The target is a bacterial bulb-type lectin domain-containing protein.

Target sequence: MDLANGNVVSATLAGNTTFTFTGATASTACSFGLYLTQDATGSRTVTWPASVKWSGGAPTLSTAANAVDILVFETINGGTTWYGSLVGTNFS

Starting minibinder sequence: SVNITVERNKDGSITMVFVTDSKRNMKILAAAMKRLAKEDPNVSVESETEKGGIHVLIVRKRPPNQ

Predicted structure:
């Protein structure tokens, strides 16, 4: 799958962060990519929306300052359930 | 702490709404997003507001090159 067809966003973790995903009701299937960058402090935690399902449980994100993790989220039911995948961790 | 809402819009764009009660965290977030907006023509900072100690930053990203 080409990530250019599912939009990709970047967020810096400036503190412990809670995500909410919305707006997928215009189609039955959509996706987006997410680049997460730890700030200079590092070790910021993330709370994912309850609607996100993970293979084997929520992923372990990088804790090193400035580390980048890449994730993809997909929904086939208008955002009621999201399927999350950790694509890669600890890019620098 | 920071709350981030990621909204996938009908036109394929993504809106991110950052909410925090920390002025320091908002400064970090706003600087990061303004830097991204300078590097990526599809990213724009739509608003940055404060009310009652709650800081809100709204950023939109259009779909990548079509």
């Amino acid at each position: 799958m080409d990530l250019a067809n599912g939009n990709v966003v970047s967020a810096t973790l400036a503190g412990n962060t809670t995500f909410t995903f919305t707006g997928a009701t215009a189609s039955t299937a959509c996706s987006f990519g997410l680049y997460l960058t730890q700030d200079a402090t590092g070790s910021r935690t993330v709370t994912w929306p309850a609607s996100v399902k993970w293979s084997g449980g929520a992923p372990t994100l990088s804790t090193a300052a400035n580390a980048v993790d890449i994730l993809v989220f997909e929904t086939i039911n208008g955002g009621t359930t999201w399927y999350g995948s950790l694509v890669g961790t600890n890019f620098s | 702490s920071v709350n981030i809402t990621v909204e996938r819009n009908k036109d394929g764009s993504i809106t991110m709404v950052f909410v925090t009660d920390s002025k320091r965290n908002m400064k970090i977030l706003a600087a990061a997003m303004k830097r991204l907006a300078k590097e990526d023509p599809n990213v724009s900072v739509e608003s940055e507001t404060e009310k009652g100690g709650i800081h809100v930053l709204i950023v939109r990203k259009r779909p990548p090159n079509q």

All structures and outcomes here are computed predictions rather than measurements, and real binding may differ.

## Trial 1: R8->H

The starting design is the first template. Its R8, in strand 1, pairs backbone to backbone with target T22, rests against target C30 and hydrogen bonds to the backbone of target S31. Note: R8->H is expected to weaken the complex greatly.

The variant cannot be placed reliably on the target. Histidine may be too short to make arginine's contacts and too polar to replace them with good packing. The template is unchanged.

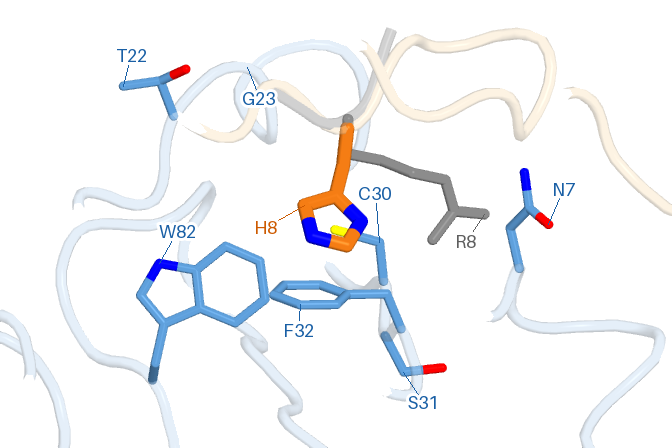
R8->H laid onto the template's pose, with the old side chain gray, the new one orange and target residues, including T22, C30 and S31, blue. Each close-up shows one of several predicted models, with close polar atoms joined by dashes; the description keeps to bonds found in a majority of the models.

## Trial 2: N9->L and N25->Y

Binder N9, in strand 1, grazes target G23, while N25, in helix 1, lies against target A14. It would seem that N9->L with N25->Y leaves predicted affinity far lower.

No dependable bound arrangement emerges. A tyrosine ring could crowd the helix near target A14, but the two mutations cannot be judged separately. Neither is kept.

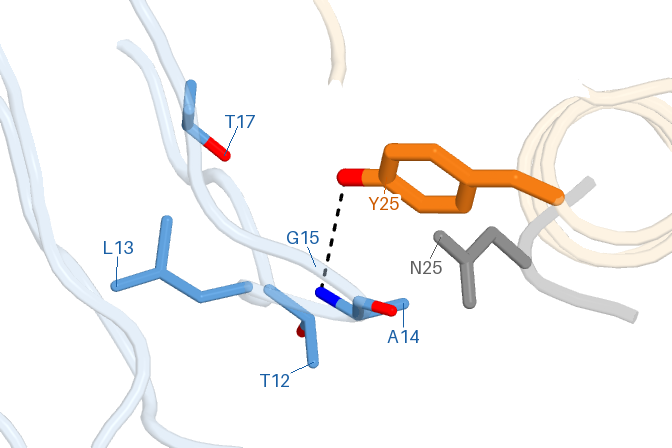
N25->Y beside target T12, L13, A14 and G15.

## Trial 3: R8->F

Binder R8, which contacts target T22, C30 and S31, now becomes phenylalanine. Variant R8->F is annotated as strongly affinity-enhancing in the prediction.

F8 keeps the backbone pairing with target T22 and settles against target G23, F32 and W82. Burying a nonpolar ring beside these aromatic side chains is probably worth more than arginine's hydrogen bond. This variant becomes the template.

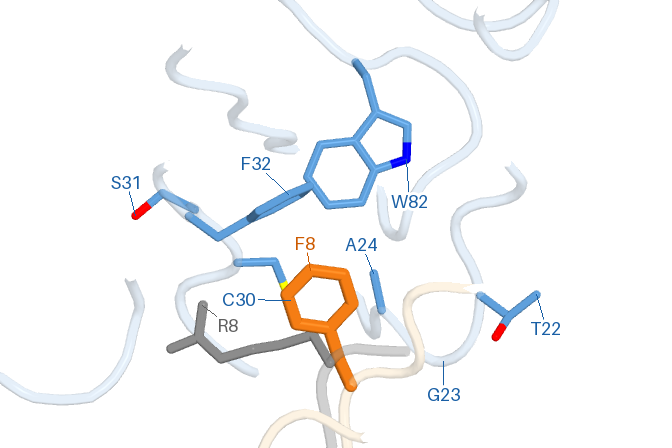
R8->F among target T22, G23, C30, F32 and W82.

## Trial 4: V6->L and N25->G

Binder V6, in strand 1, sits against target F19, F21 and F32 and pairs with the backbone of target T20 and T22. Binder N25 touches target A14. Note: V6->L with N25->G is expected to strengthen the complex.

L6 retains valine's partners, G25 hardly reaches target A14, and binder F8 exchanges its contact with target G23 for one with F21. Leucine may fill the aromatic patch better, or glycine may let the helix sit closer; the pair does not separate these explanations. Both mutations enter the template.

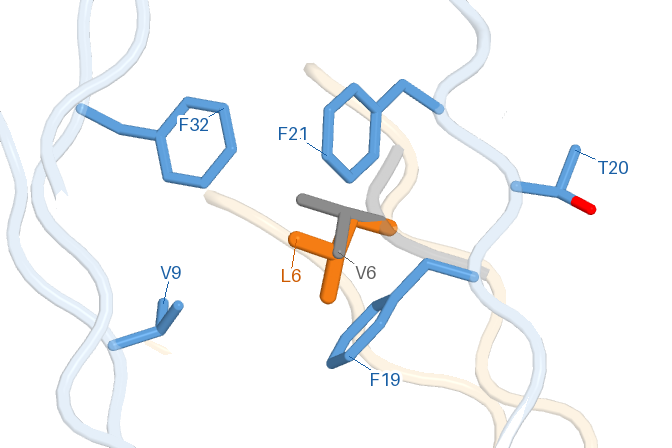
V6->L with target F19, F21 and F32.

## Trial 5: F8->G and K61->Y

The binder's F8 ring lies against target F21, C30, F32 and W82. Binder K61, in strand 4, hydrogen bonds with target N7 and V8 and leans on V9. It would seem that F8->G with K61->Y leaves modelled affinity lower.

G8 holds only the backbone pairing with target T22. Y61 stays on target V9 and bonds to the backbone of S10, while binder M16 reaches target A11. Loss of the ring is a likely cost, although the change at 61 may contribute. The template stands.

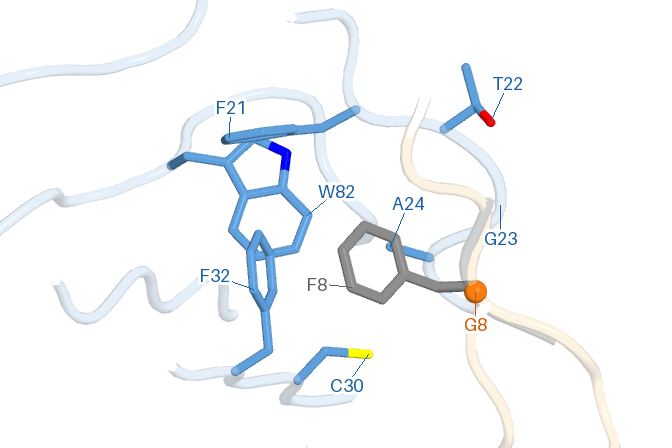
F8->G with target F21, C30, F32 and W82.

## Trial 6: F8->W and R62->K

Binder F8 occupies the patch around target F21, C30, F32 and W82, and binder R62, in a loop, brushes target N7. Variant F8->W with R62->K is predicted to be affinity-lowering.

W8 keeps the aromatic partners and the backbone pairing but loses target C30, and K62 has no lasting contact with the target. The larger indole may fit less comfortably than a phenyl ring, though its effect is not isolated. Neither mutation is carried forward.

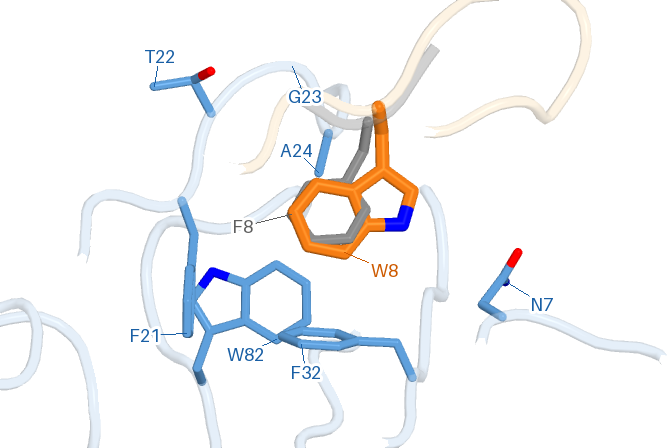
F8->W near target F21, F32 and W82.

## Trial 7: E7->A and K61->E

Binder E7, in strand 1, only skims target T22, whereas K61 engages target N7, V8 and V9. Note: E7->A with K61->E is expected to weaken the complex.

A7 is as peripheral as the glutamate it replaces. E61 loses the hydrogen bonds and just grazes target V8 and V9. Elsewhere, binder L6 gains target V9 and binder F8 loses target F21. Position 61 is the likelier cause, since a carboxylate cannot donate a hydrogen bond to a backbone carbonyl as lysine can. The template is retained.

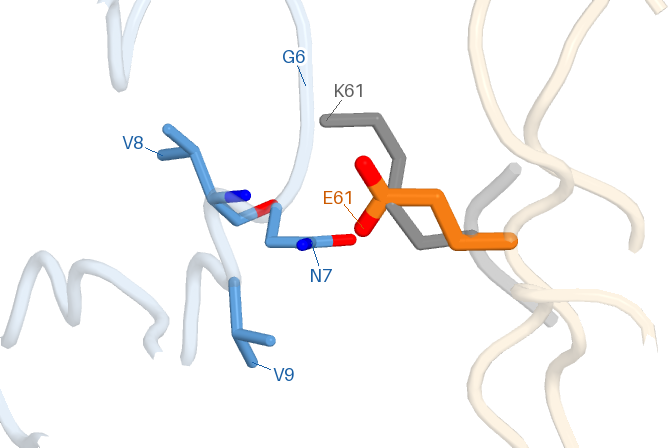
K61->E alongside target G6, N7, V8 and V9.

## Trial 8: I4->A and I28->T

Binder I4, in strand 1, touches target T17 and F19 and pairs with the backbone of T18 and T20. Binder I28, in helix 1, rests on target A14. It would seem that I4->A with I28->T leaves computed affinity about where it was.

A4 preserves the pairing and the contact with target F19, and T28 still meets target A14. Binder V2 takes over target T17 and binder F18 reaches target A11, which may compensate for the smaller side chains. The template keeps both isoleucines.

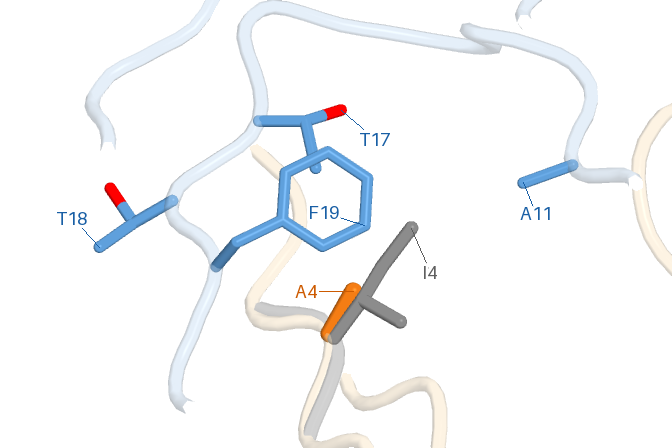
I4->A with target A11, T17, T18 and F19.

## Trial 9: G25->L

Binder G25, in helix 1, makes only glancing contact with target A14. Variant G25->L is annotated as sharply affinity-lowering in the prediction.

L25 gains no real packing, and binder K61 loses its contact with target V9. Bulk here may shift the helix or the binder's seating, consistent with the tyrosine variant in trial 2, but the contacts do not account for so large a drop. G25 stays.

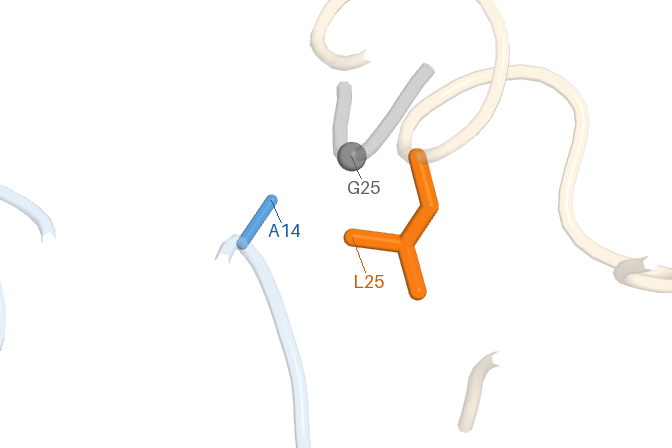
G25->L next to target A14.

## Trial 10: M33->W

Binder M33, further along helix 1, lightly brushes target S10 and A11. Note: M33->W is expected to weaken the complex substantially.

W33 only skims target S10, and binder K61 again comes away from target V9. The rigid indole may lack room where a flexible methionine fits, although the contacts show little direct evidence of this. The mutation is dropped.

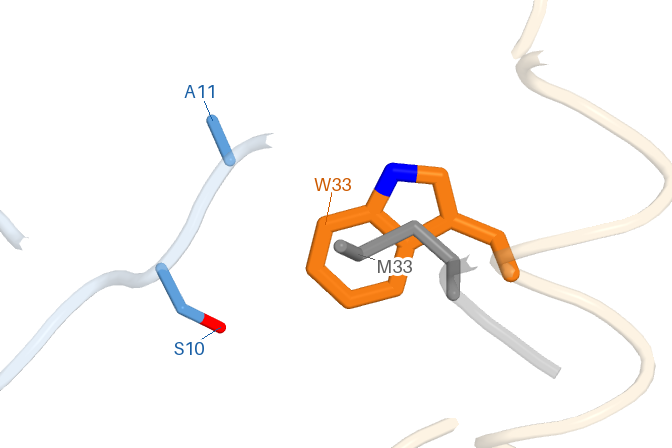
M33->W beside target S10 and A11.

## Trial 11: L29->I

Binder L29, also in helix 1, sits against target A14. It would seem that L29->I leaves predicted affinity higher.

I29 touches the same residue, so the contacts do not explain the gain. Moving the side chain's branch closer to the backbone may improve the fit against the target or within the binder. I29 joins the template.

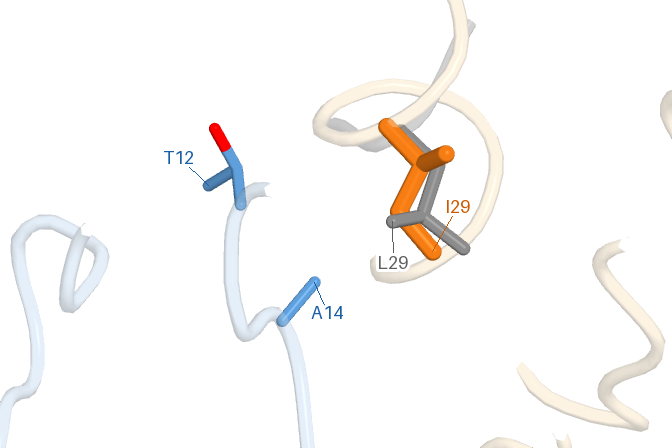
L29->I with target T12 and A14.

## Trial 12: M16->F

Binder M16, in strand 2, lies against target V9. Variant M16->F is modelled as strongly affinity-lowering.

F16 still meets target V9, but binder I14 no longer does. Binder F8 also loses target F21, and binder G12 loses its backbone hydrogen bond to target N7. These scattered losses suggest that the stiff ring pushes neighboring parts of the interface out of place. The template keeps M16.

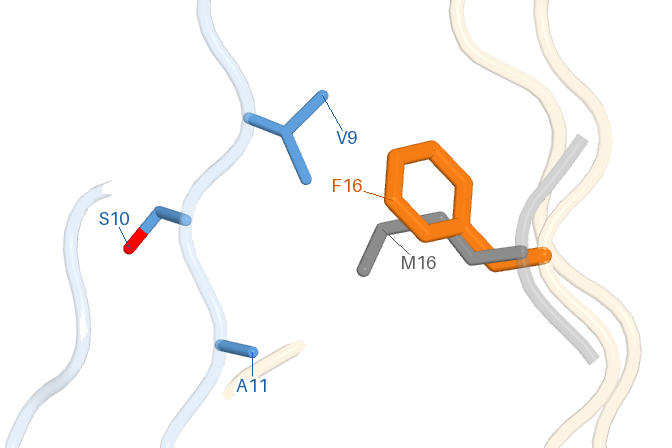
M16->F near target V9, S10 and A11.

## Trial 13: I4->Y

The side chain of binder I4 rests on target T17 and F19, beside its backbone pairing with T18 and T20. Note: I4->Y is expected to make the complex much weaker.

Y4 keeps the pairing, touches target A11 and F19, and hydrogen bonds to the backbone of target S10. However, binder L6 trades target F19 for V9, and binder F8 loses target F21 and A24. The large ring appears to make its new contacts at the expense of packing further along the strand. I4 remains.

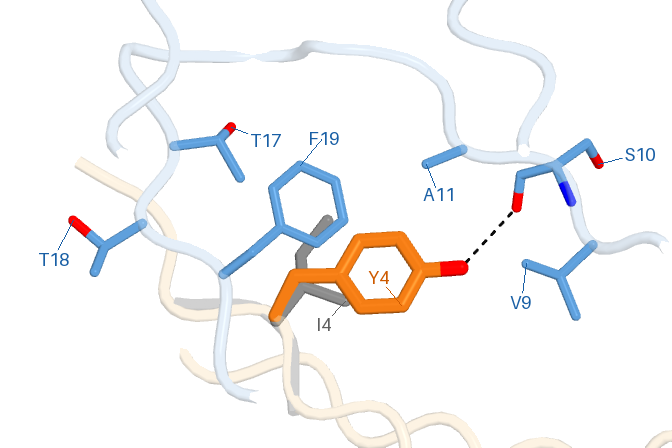
I4->Y among target S10, A11, T17 and F19.

## Trial 14: L6->W and M16->R

Binder L6 nestles among target F19, F21 and F32, and binder M16 covers target V9. It would seem that L6->W with M16->R leaves expected affinity far lower.

The prediction gives no trustworthy pose from which to read contacts. Tryptophan could overfill the aromatic patch, and arginine would bring a charge onto a nonpolar surface; either or both may be responsible. The template is unchanged.

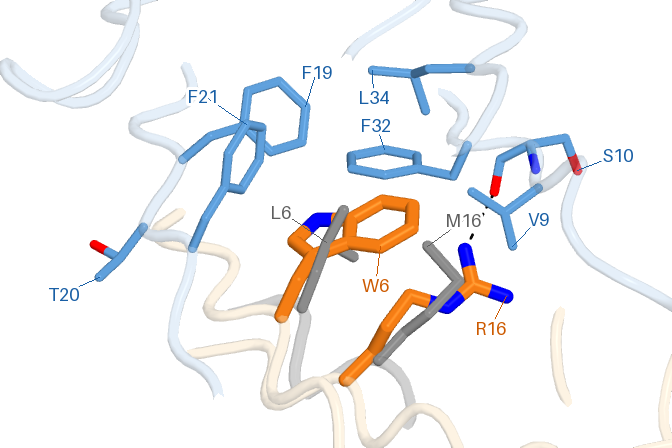
L6->W and M16->R with target V9, F19, F21 and F32.

## Trial 15: I28->R

Binder I28 contacts target A14 from helix 1. Variant I28->R is annotated as roughly affinity-preserving in the prediction.

R28 instead reaches target D39, forming a salt bridge, and hydrogen bonds to target T41. It also approaches the positive charge of target R44, while binder F8 loses target A24. The new attractions are probably offset by repulsion and lost packing. Together with trial 8, this suggests a tolerant position. I28 stays in the template.

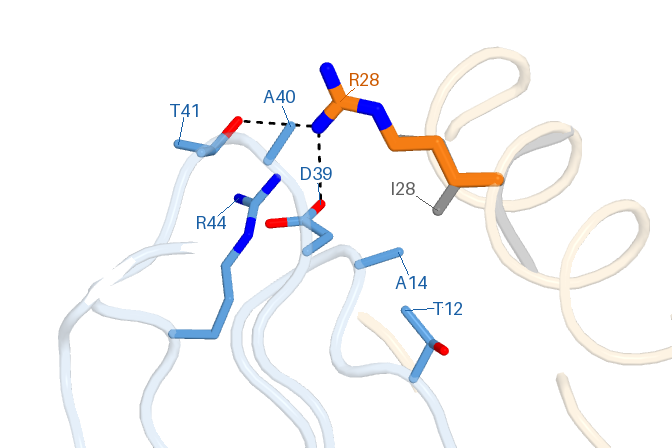
I28->R with target A14, D39, T41 and R44.

## Trial 16: L6->Y and K61->T

Binder L6 contacts target F19, F21 and F32, while binder K61 hydrogen bonds with target N7 and V8 and lies along V9. Note: L6->Y with K61->T is expected to weaken the complex severely.

Y6 keeps leucine's contacts and adds target V9 and L34, but binder F8 loses target F21 and A24. T61 scarcely reaches lysine's former partners. An oversized residue at 6 and a short one at 61 are both plausible causes. Neither mutation is kept.

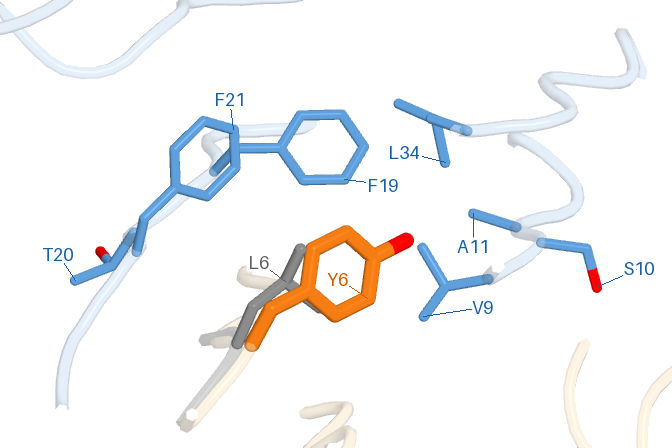
L6->Y among target V9, F19, F21 and L34.

## Trial 17: I14->K

Binder I14, in strand 2, fits against target N7, V9 and F32. It would seem that I14->K leaves modelled affinity lower.

K14 hydrogen bonds to target N7 and keeps V9 but gives up F32. Binder L6 shifts from target F19 to V9, binder F8 shifts from target F21 to G23, and binder K61 picks up target G6. Binder G12 loses its bond to target N7. A charged side chain at the rim of the hydrophobic patch probably unsettles the packing within it. The template keeps I14.

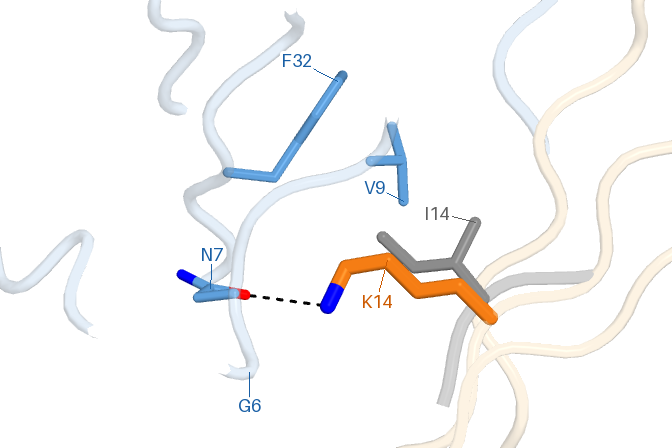
I14->K with target G6, N7, V9 and F32.

## Final design

The best-ranked design is the template from trial 11, which carries V6->L, R8->F, N25->G and L29->I. It is predicted to bind far better than the starting design, and its interface is modelled with confidence.

Final sequence: SVNITLEFNKDGSITMVFVTDSKRGMKIIAAAMKRLAKEDPNVSVESETEKGGIHVLIVRKRPPNQ

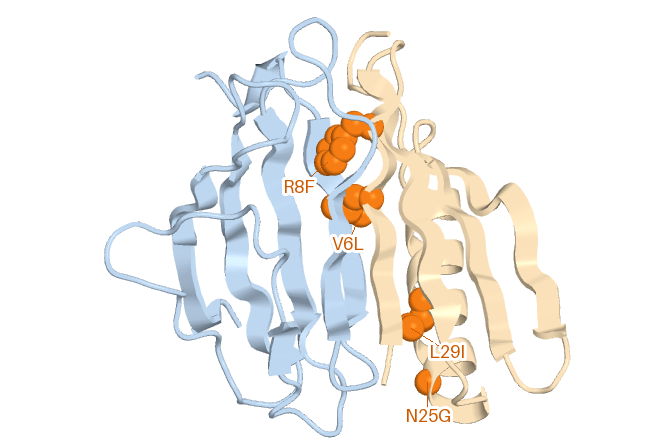
The whole final complex, with the target pale blue, the binder pale orange and the side chains that differ from the start as orange spheres.

## What the predictions favor

The predictions favor a binder strand that pairs with the target's backbone at N16, T18, T20 and T22, using binder positions 2, 4, 6 and 8, and presents nonpolar side chains to target F19, F21, F32 and W82. Phenylalanine at binder position 8 gives the clearest isolated gain. Arginine and histidine rank far below it, and glycine and tryptophan appear in less favored pairs. Leucine at 6 is favored, though only tested together with glycine at 25. Position 4 accepts isoleucine, and apparently alanine, but not tyrosine.

Around target N7, V8 and V9, the preferred binder has isoleucine at 14, a flexible methionine at 16, a backbone hydrogen bond from G12 and a long hydrogen bond donor, lysine, at 61. On the binder helix facing target A14, the predictions favor glycine at 25 and isoleucine at 29, while 28 tolerates polar or charged residues.

The main thing to avoid is excess bulk at binder positions 4, 16, 25 and 33, and probably at 6. Lysine at 14 is also disfavored, and every variant replacing K61 ranks lower, although each carries a second mutation. New hydrogen bonds or salt bridges bring no predicted gain in the variants where they come with lost packing around binder position 8.